The target is a DUF4351 domain-containing protein from Microbispora, possibly just one domain of it: MNTKTYEYLSDCARENFAKGRTEGRAEAQAEGKAEAMAEAVVIVLDARDIQVPDELKDKILVCRDFDRLNAWIAAAATIESSDALLDEEL

The starting design is a 68-residue minibinder: MIKEIIRRIKRVLSFFIDMFEQFKYEAEMGDNDMSPAAKQKELESLERMIRILKRVLRDKQRELAAKS

This is the structural model for those sequences.
């Protein structure tokens, strides 16, 4: 391997690394948002003294679908029972 | 307990406030590829979350005060 070839490959590697880092950061940001949304659903229900079966709580906490999580947080603020969250699953 | 629930709400609320402020900053700086409609939808979603958490926090803080 000569110096010129290595330097060119190094520039390509830096560009690919920067793209991977940017993509990796976007994935980490999306994961963090989803985790926070799921926790928000659970904590709102907990704060409102609504009993949530462990199976449903686990389903909420592992969910990474933003549309479903948005529907769940809106419901968590208004419902009287966790059964209403199962209907949102539909 | 009530104090622990309040602490958890505050932590989650702080996270969403920071996210809302960062999103606004990125949108203003032009570092965002989102369409105007998508930006508005995201801002409304974050604002709604913050509003819900603030209301729940306030209600729980009032509950704690009533027990003392």
């Amino acid at each position: 391997m000569n110096t010129k070839t290595y330097e060119y490959l190094s520039d390509c590697a830096r560009e690919n690394f920067a793209k991977g880092r940017t993509e990796g950061r976007a994935e980490a940001q999306a994961e963090g948002k989803a985790e926070a949304m799921a926790e928000a659903v659970v904590i709102v229900l907990d704060a409102r003294d609504i009993q949530v079966p462990d199976e449903l709580k686990d389903k909420i906490l592992v969910c990474r679908d933003f549309d479903r999580l948005n529907a769940w947080i809106a419901a968590a603020a208004t419902i009287e029972s966790s059964d209403a969250l199962l209907d949102e699953e539909l | 307990m009530i104090k622990e629930i309040i602490r958890r709400i505050k932590r989650v609320l702080s996270f969403f406030i920071d996210m809302f402020e960062q999103f606004k900053y990125e949108a203003e700086m032009g570092d965002n590829d989102m369409s105007p409609a998508a930006k508005q939808k995201e801002l409304e979603s974050l604002e709604r979350m913050i509003r819900i958490l603030k209301r729940v926090l306030r209600d729980k803080q009032r509950e704690l005060a009533a027990k003392s």

The site is mostly helical. Target residues A36, M37, A40, I43, V44, A47, I73 and A77 form a nonpolar surface, bordered by polar residues including K33, D46, D49 and N70. The binder lays two helices across it.

All structures and binding outcomes here are computed predictions, with nothing measured in an assay. Each variant is built on the best design so far, the incumbent, and compared with it.

## Variant 1: F16V+E42K

Is F16V+E42K a favourable change for binding? No, it is predicted to be unfavourable. On binder helix 1, F16 rests against target A36 and M37, while the smaller valine finds no stable contact. On helix 2, reversing E42's charge breaks its salt bridge to target K33, and the lysine lies against target F66 instead. Either loss could be responsible.

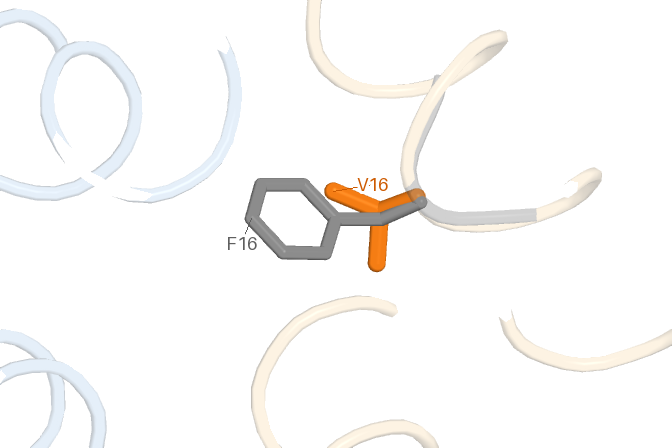
F16V has no target residue near enough to draw, with the old side chain gray and the new one orange (target residues, where shown, are blue). In every panel, a dashed line is a polar contact in that particular model; the discussion ignores those that don't recur across predictions.

## Variant 2: I52N+R55F

Does I52N+R55F bind more tightly than the incumbent? No, predicted binding is far weaker. I52, on binder helix 2, nestles against target I73 and A77, whereas asparagine only grazes I73 and A74. Binder R55 has little contact to lose, so a polar group on that nonpolar patch is the likelier culprit.

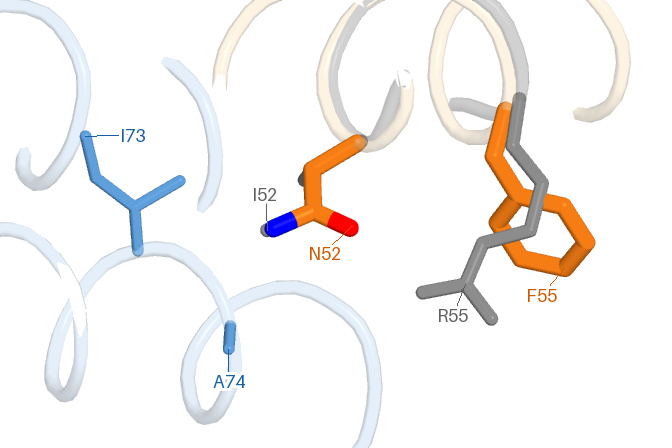
I52N+R55F is shown with target I73 and A74.

## Variant 3: F16Y

Does F16Y reduce the binder's hold on the target? Yes, the modelled hold is reduced. Tyrosine keeps contact with target M37 but loses A36, and binder M49 comes away from target M37 and A40. The only addition is a hydroxyl, which suggests that this nonpolar spot accommodates it poorly.

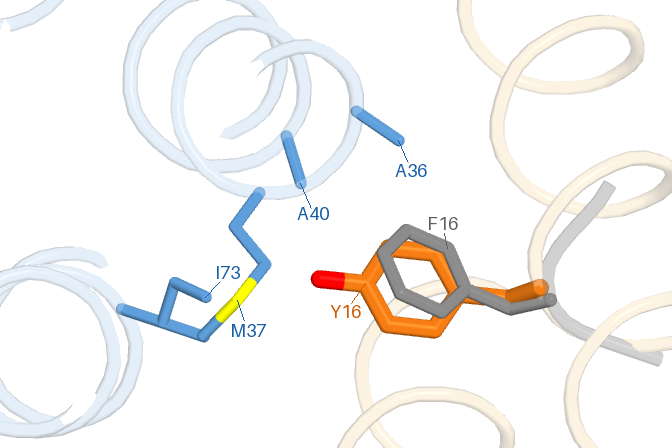
F16Y is shown among target A36, M37, A40 and I73.

## Variant 4: E42Y+K60L

Is binding diminished in the E42Y+K60L variant? Yes, the prediction has it diminished. Y42 trades the salt bridge to target K33 for packing and a hydrogen bond with N70. Further along binder helix 2, K60 lies against target A47, hydrogen-bonds to its backbone and pairs with D49. Leucine loses all three interactions. The binder also adopts a different pose, making blame hard to assign.

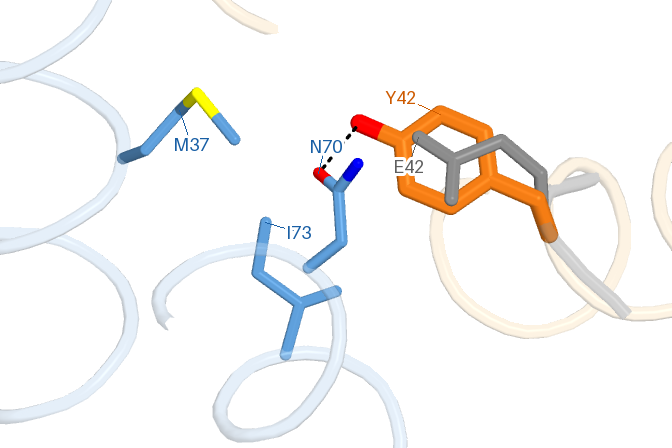
E42Y appears with target M37, N70 and I73.

## Variant 5: S45E

Should we expect S45E to leave binding intact, or change it? Predicted binding stays intact. On binder helix 2, serine's hydrogen bond to target N70 gives way to a salt bridge with target K33. This looks like an even exchange of polar contacts, and the starting design remains the incumbent.

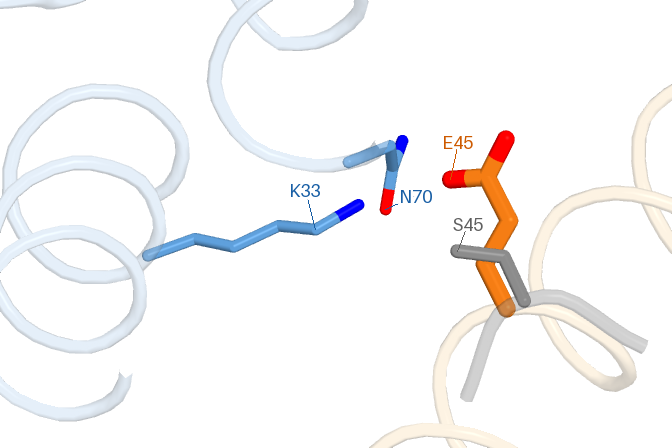
S45E is shown with target K33 and N70.

## Variant 6: I5V+F15Y

Is I5V+F15Y favourable for binding? It is predicted to be neutral. On binder helix 1, the shorter V5 still reaches target A47. Y15 preserves the ring's contact with target A36 and adds a hydrogen bond to the backbone of G32. The pair brings no net gain and is not kept.

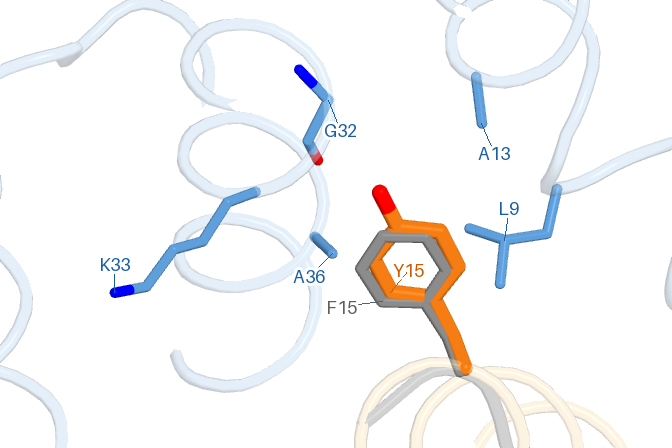
F15Y appears with target L9, A13, G32, K33 and A36.

## Variant 7: R8F+I9M

Does R8F+I9M bind more tightly than the incumbent? No, computed binding is essentially unchanged. On binder helix 1, F8 gives up arginine's salt bridge to target D46, but keeps I43 and adds Y6. M9 settles against target I43 and A47, which isoleucine only brushes. Extra packing may offset the lost charge pair, and the incumbent stays.

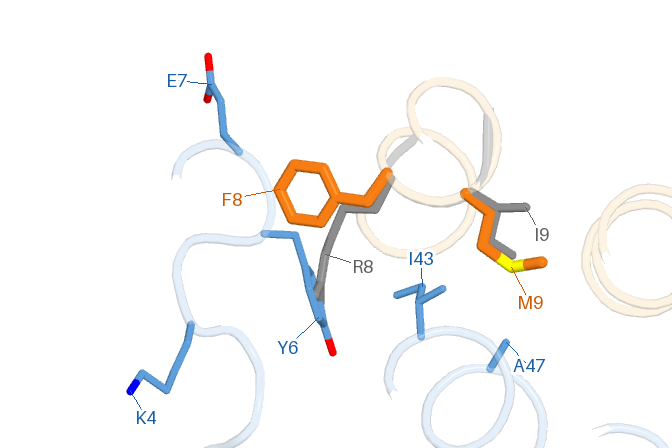
R8F+I9M is shown with target K4, Y6, E7, I43 and A47.

## Variant 8: F16W+K60H

Does F16W+K60H loosen the binder's hold? Yes, the predicted hold is greatly reduced. The bulkier W16 keeps target M37 but exchanges A36 for I73. H60 retains both interactions with target A47 while losing the salt bridge to D49. Binder S45 also loses its hydrogen bond to target N70. This pair alone cannot tell us which mutation costs more.

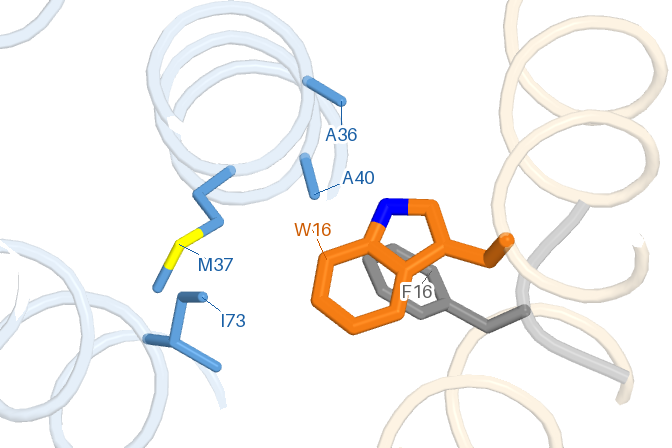
F16W sits among target A36, M37, A40 and I73.

## Variant 9: R8L+K60I

Is binding diminished with R8L+K60I? Yes, modelled binding falls sharply. Two positive binder side chains become nonpolar, removing the salt bridges to target D46 and D49. The pose shifts, with L8 moving from target I43 to T3, and I60 scarcely reaching target A47. The two charges may help position the binder along this acidic edge.

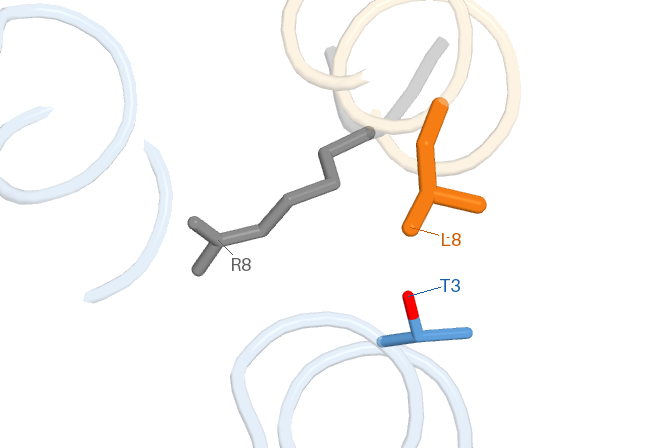
R8L is shown beside target T3.

## Variant 10: S45N

Should we expect S45N to leave binding intact, or change it? The prediction changes for the better. Asparagine packs against target N70 in place of serine's hydrogen bond, and binder F15 gains contact with target K33. A somewhat larger, uncharged polar side chain may fit this border more closely. S45N is carried forward as the new incumbent.

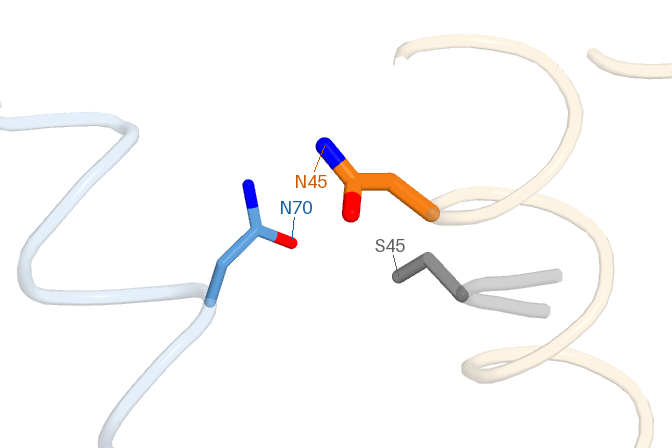
S45N is shown beside target N70.

## Variant 11: R11E+I52T

Is R11E+I52T a favourable change? No, it is predicted to be strongly unfavourable. Position 11 on binder helix 1 only skims the target with either charge. T52, smaller and more polar than isoleucine, hardly reaches target I73 and A77. As with I52N, lost nonpolar packing is the likely cause, though neither mutation is tested alone.

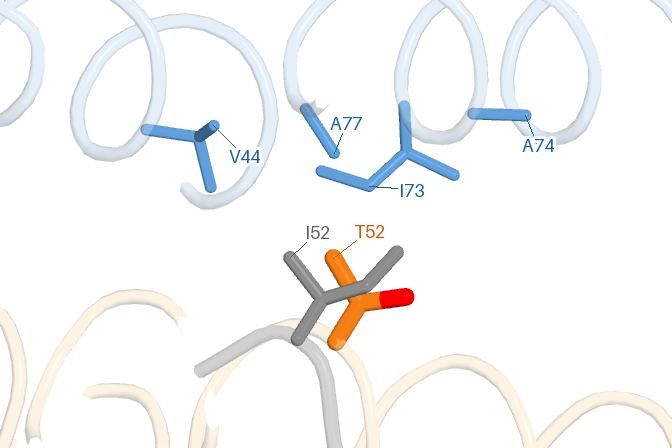
I52T appears with target V44, I73, A74 and A77.

## Variant 12: K60H

Does K60H bind more tightly than the incumbent? No, computed binding is far weaker. Histidine still touches target A47 and hydrogen-bonds to its backbone, but the salt bridge to D49 disappears. Histidine is shorter and mostly uncharged, so lysine's reach and charge probably matter. This mutation could also explain much of the drop with F16W+K60H.

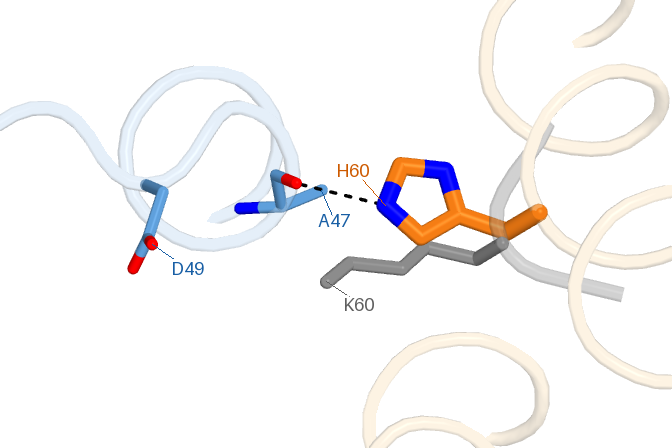
K60H is shown with target A47 and D49.

## Variant 13: E42D+R55K

Does E42D+R55K reduce the binder's hold? Yes, the predicted hold weakens. Both mutations preserve charge, but D42 is one carbon shorter than glutamate and no longer forms the salt bridge to target K33. K55 loses only a glancing contact with target A77, so reach at binder position 42 is the more plausible explanation.

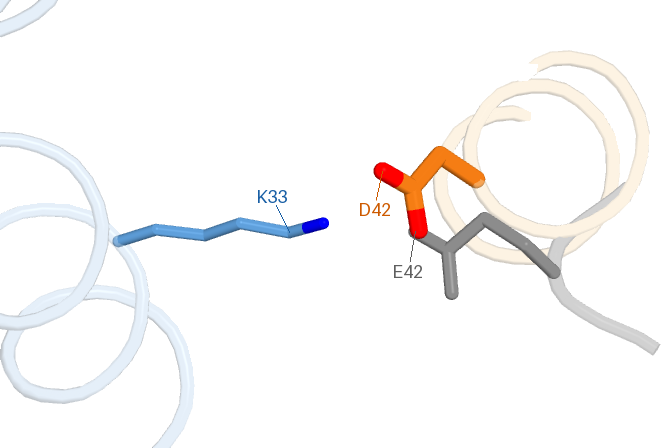
E42D is shown near target K33.

## Variant 14: I9L+M49T

Is binding diminished in the I9L+M49T variant? No, it is predicted to be enhanced. L9 rests on target I43, as isoleucine does in the incumbent. On binder helix 2, T49 keeps target I73 but gives up methionine's contacts with M37 and A40, while binder F16 now reaches A40. The smaller residue may let that ring settle in, though neither mutation is isolated. Both join S45N in the incumbent.

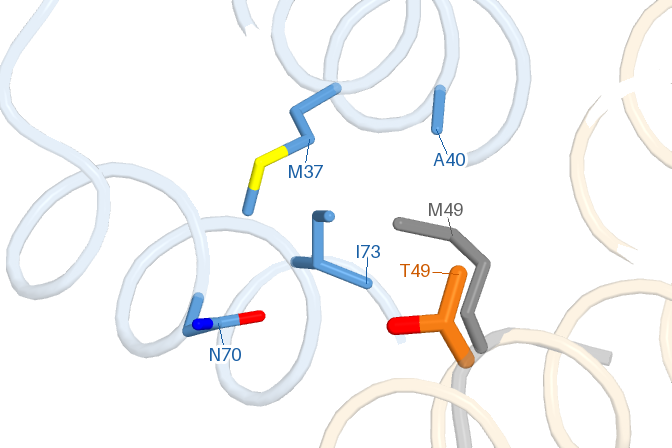
M49T appears with target M37, A40, N70 and I73.

## Variant 15: L46Y+K67L

Should we expect L46Y+K67L to leave binding intact, or change it? Modelled binding changes for the better. On binder helix 2, L46 has no lasting target contact, and tyrosine only brushes target K33. Position 67, near the binder's C-terminus, makes no stable contact before or after. The contacts do not explain the gain, but both mutations are carried forward.

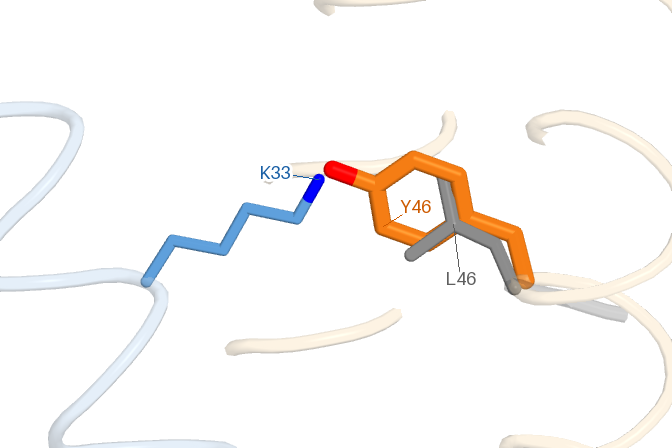
L46Y is shown near target K33.

## Variant 16: N45H

Is N45H favourable for binding? It is predicted to be neither favourable nor harmful. Histidine stays against target N70 and adds a hydrogen bond to it, while binder K41 loses a salt bridge with target D67. The two effects may cancel, and the incumbent keeps N45.

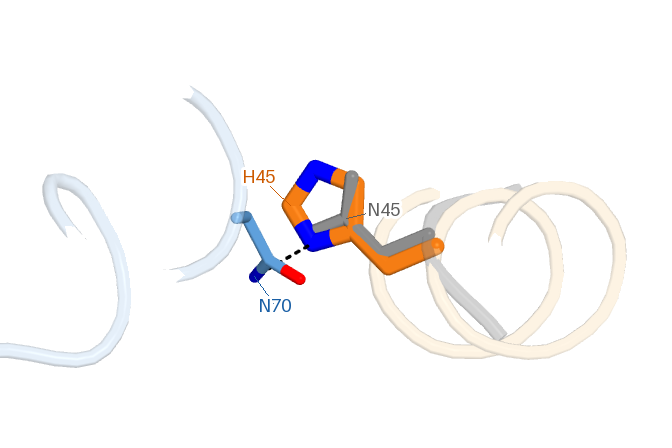
N45H is shown beside target N70.

## The best design

The overall best is S45N+I9L+M49T+L46Y+K67L, with this sequence: MIKEIIRRLKRVLSFFIDMFEQFKYEAEMGDNDMSPAAKQKELENYERTIRILKRVLRDKQRELAALS

It is predicted to bind far better than the starting design, and its interface is modelled with confidence.

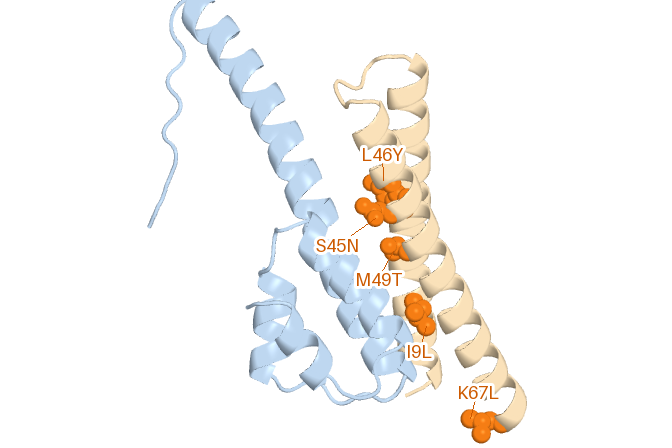
The final complex shows the target in pale blue and the binder in pale orange, with side chains that differ from the start as orange spheres.

## What this target wants

The predictions favour a closely fitted nonpolar centre. On binder helix 1, I5, L9, V12, F15 and F16 cover the target's surface from A47 to A36, and phenylalanine is preferred to tyrosine at 16. On helix 2, I52 covers target I73 and A77, and V56 meets target V44. More bulk is not always needed, since threonine replaces methionine at binder position 49 in one favoured pair.

Around that centre, they favour long charged side chains: binder E42 facing target K33, and binder K60 beside target A47 and D49. The D49 salt bridge is absent from the final model, so it may be only part of lysine's value. Binder R8 pairs with target E39 and D46, although phenylalanine is tolerated there alongside I9M. At binder position 45, asparagine or histidine suits the contact with target N70. Y46 and L67 are favoured as a pair, for reasons that remain unclear.

The predictions argue against small polar residues at binder position 52, against replacing K60, and against shortening E42 or removing its negative charge, though the evidence at 42 and 52 comes only from paired mutations. An extra hydrogen bond at the edge is no guarantee of better predicted binding.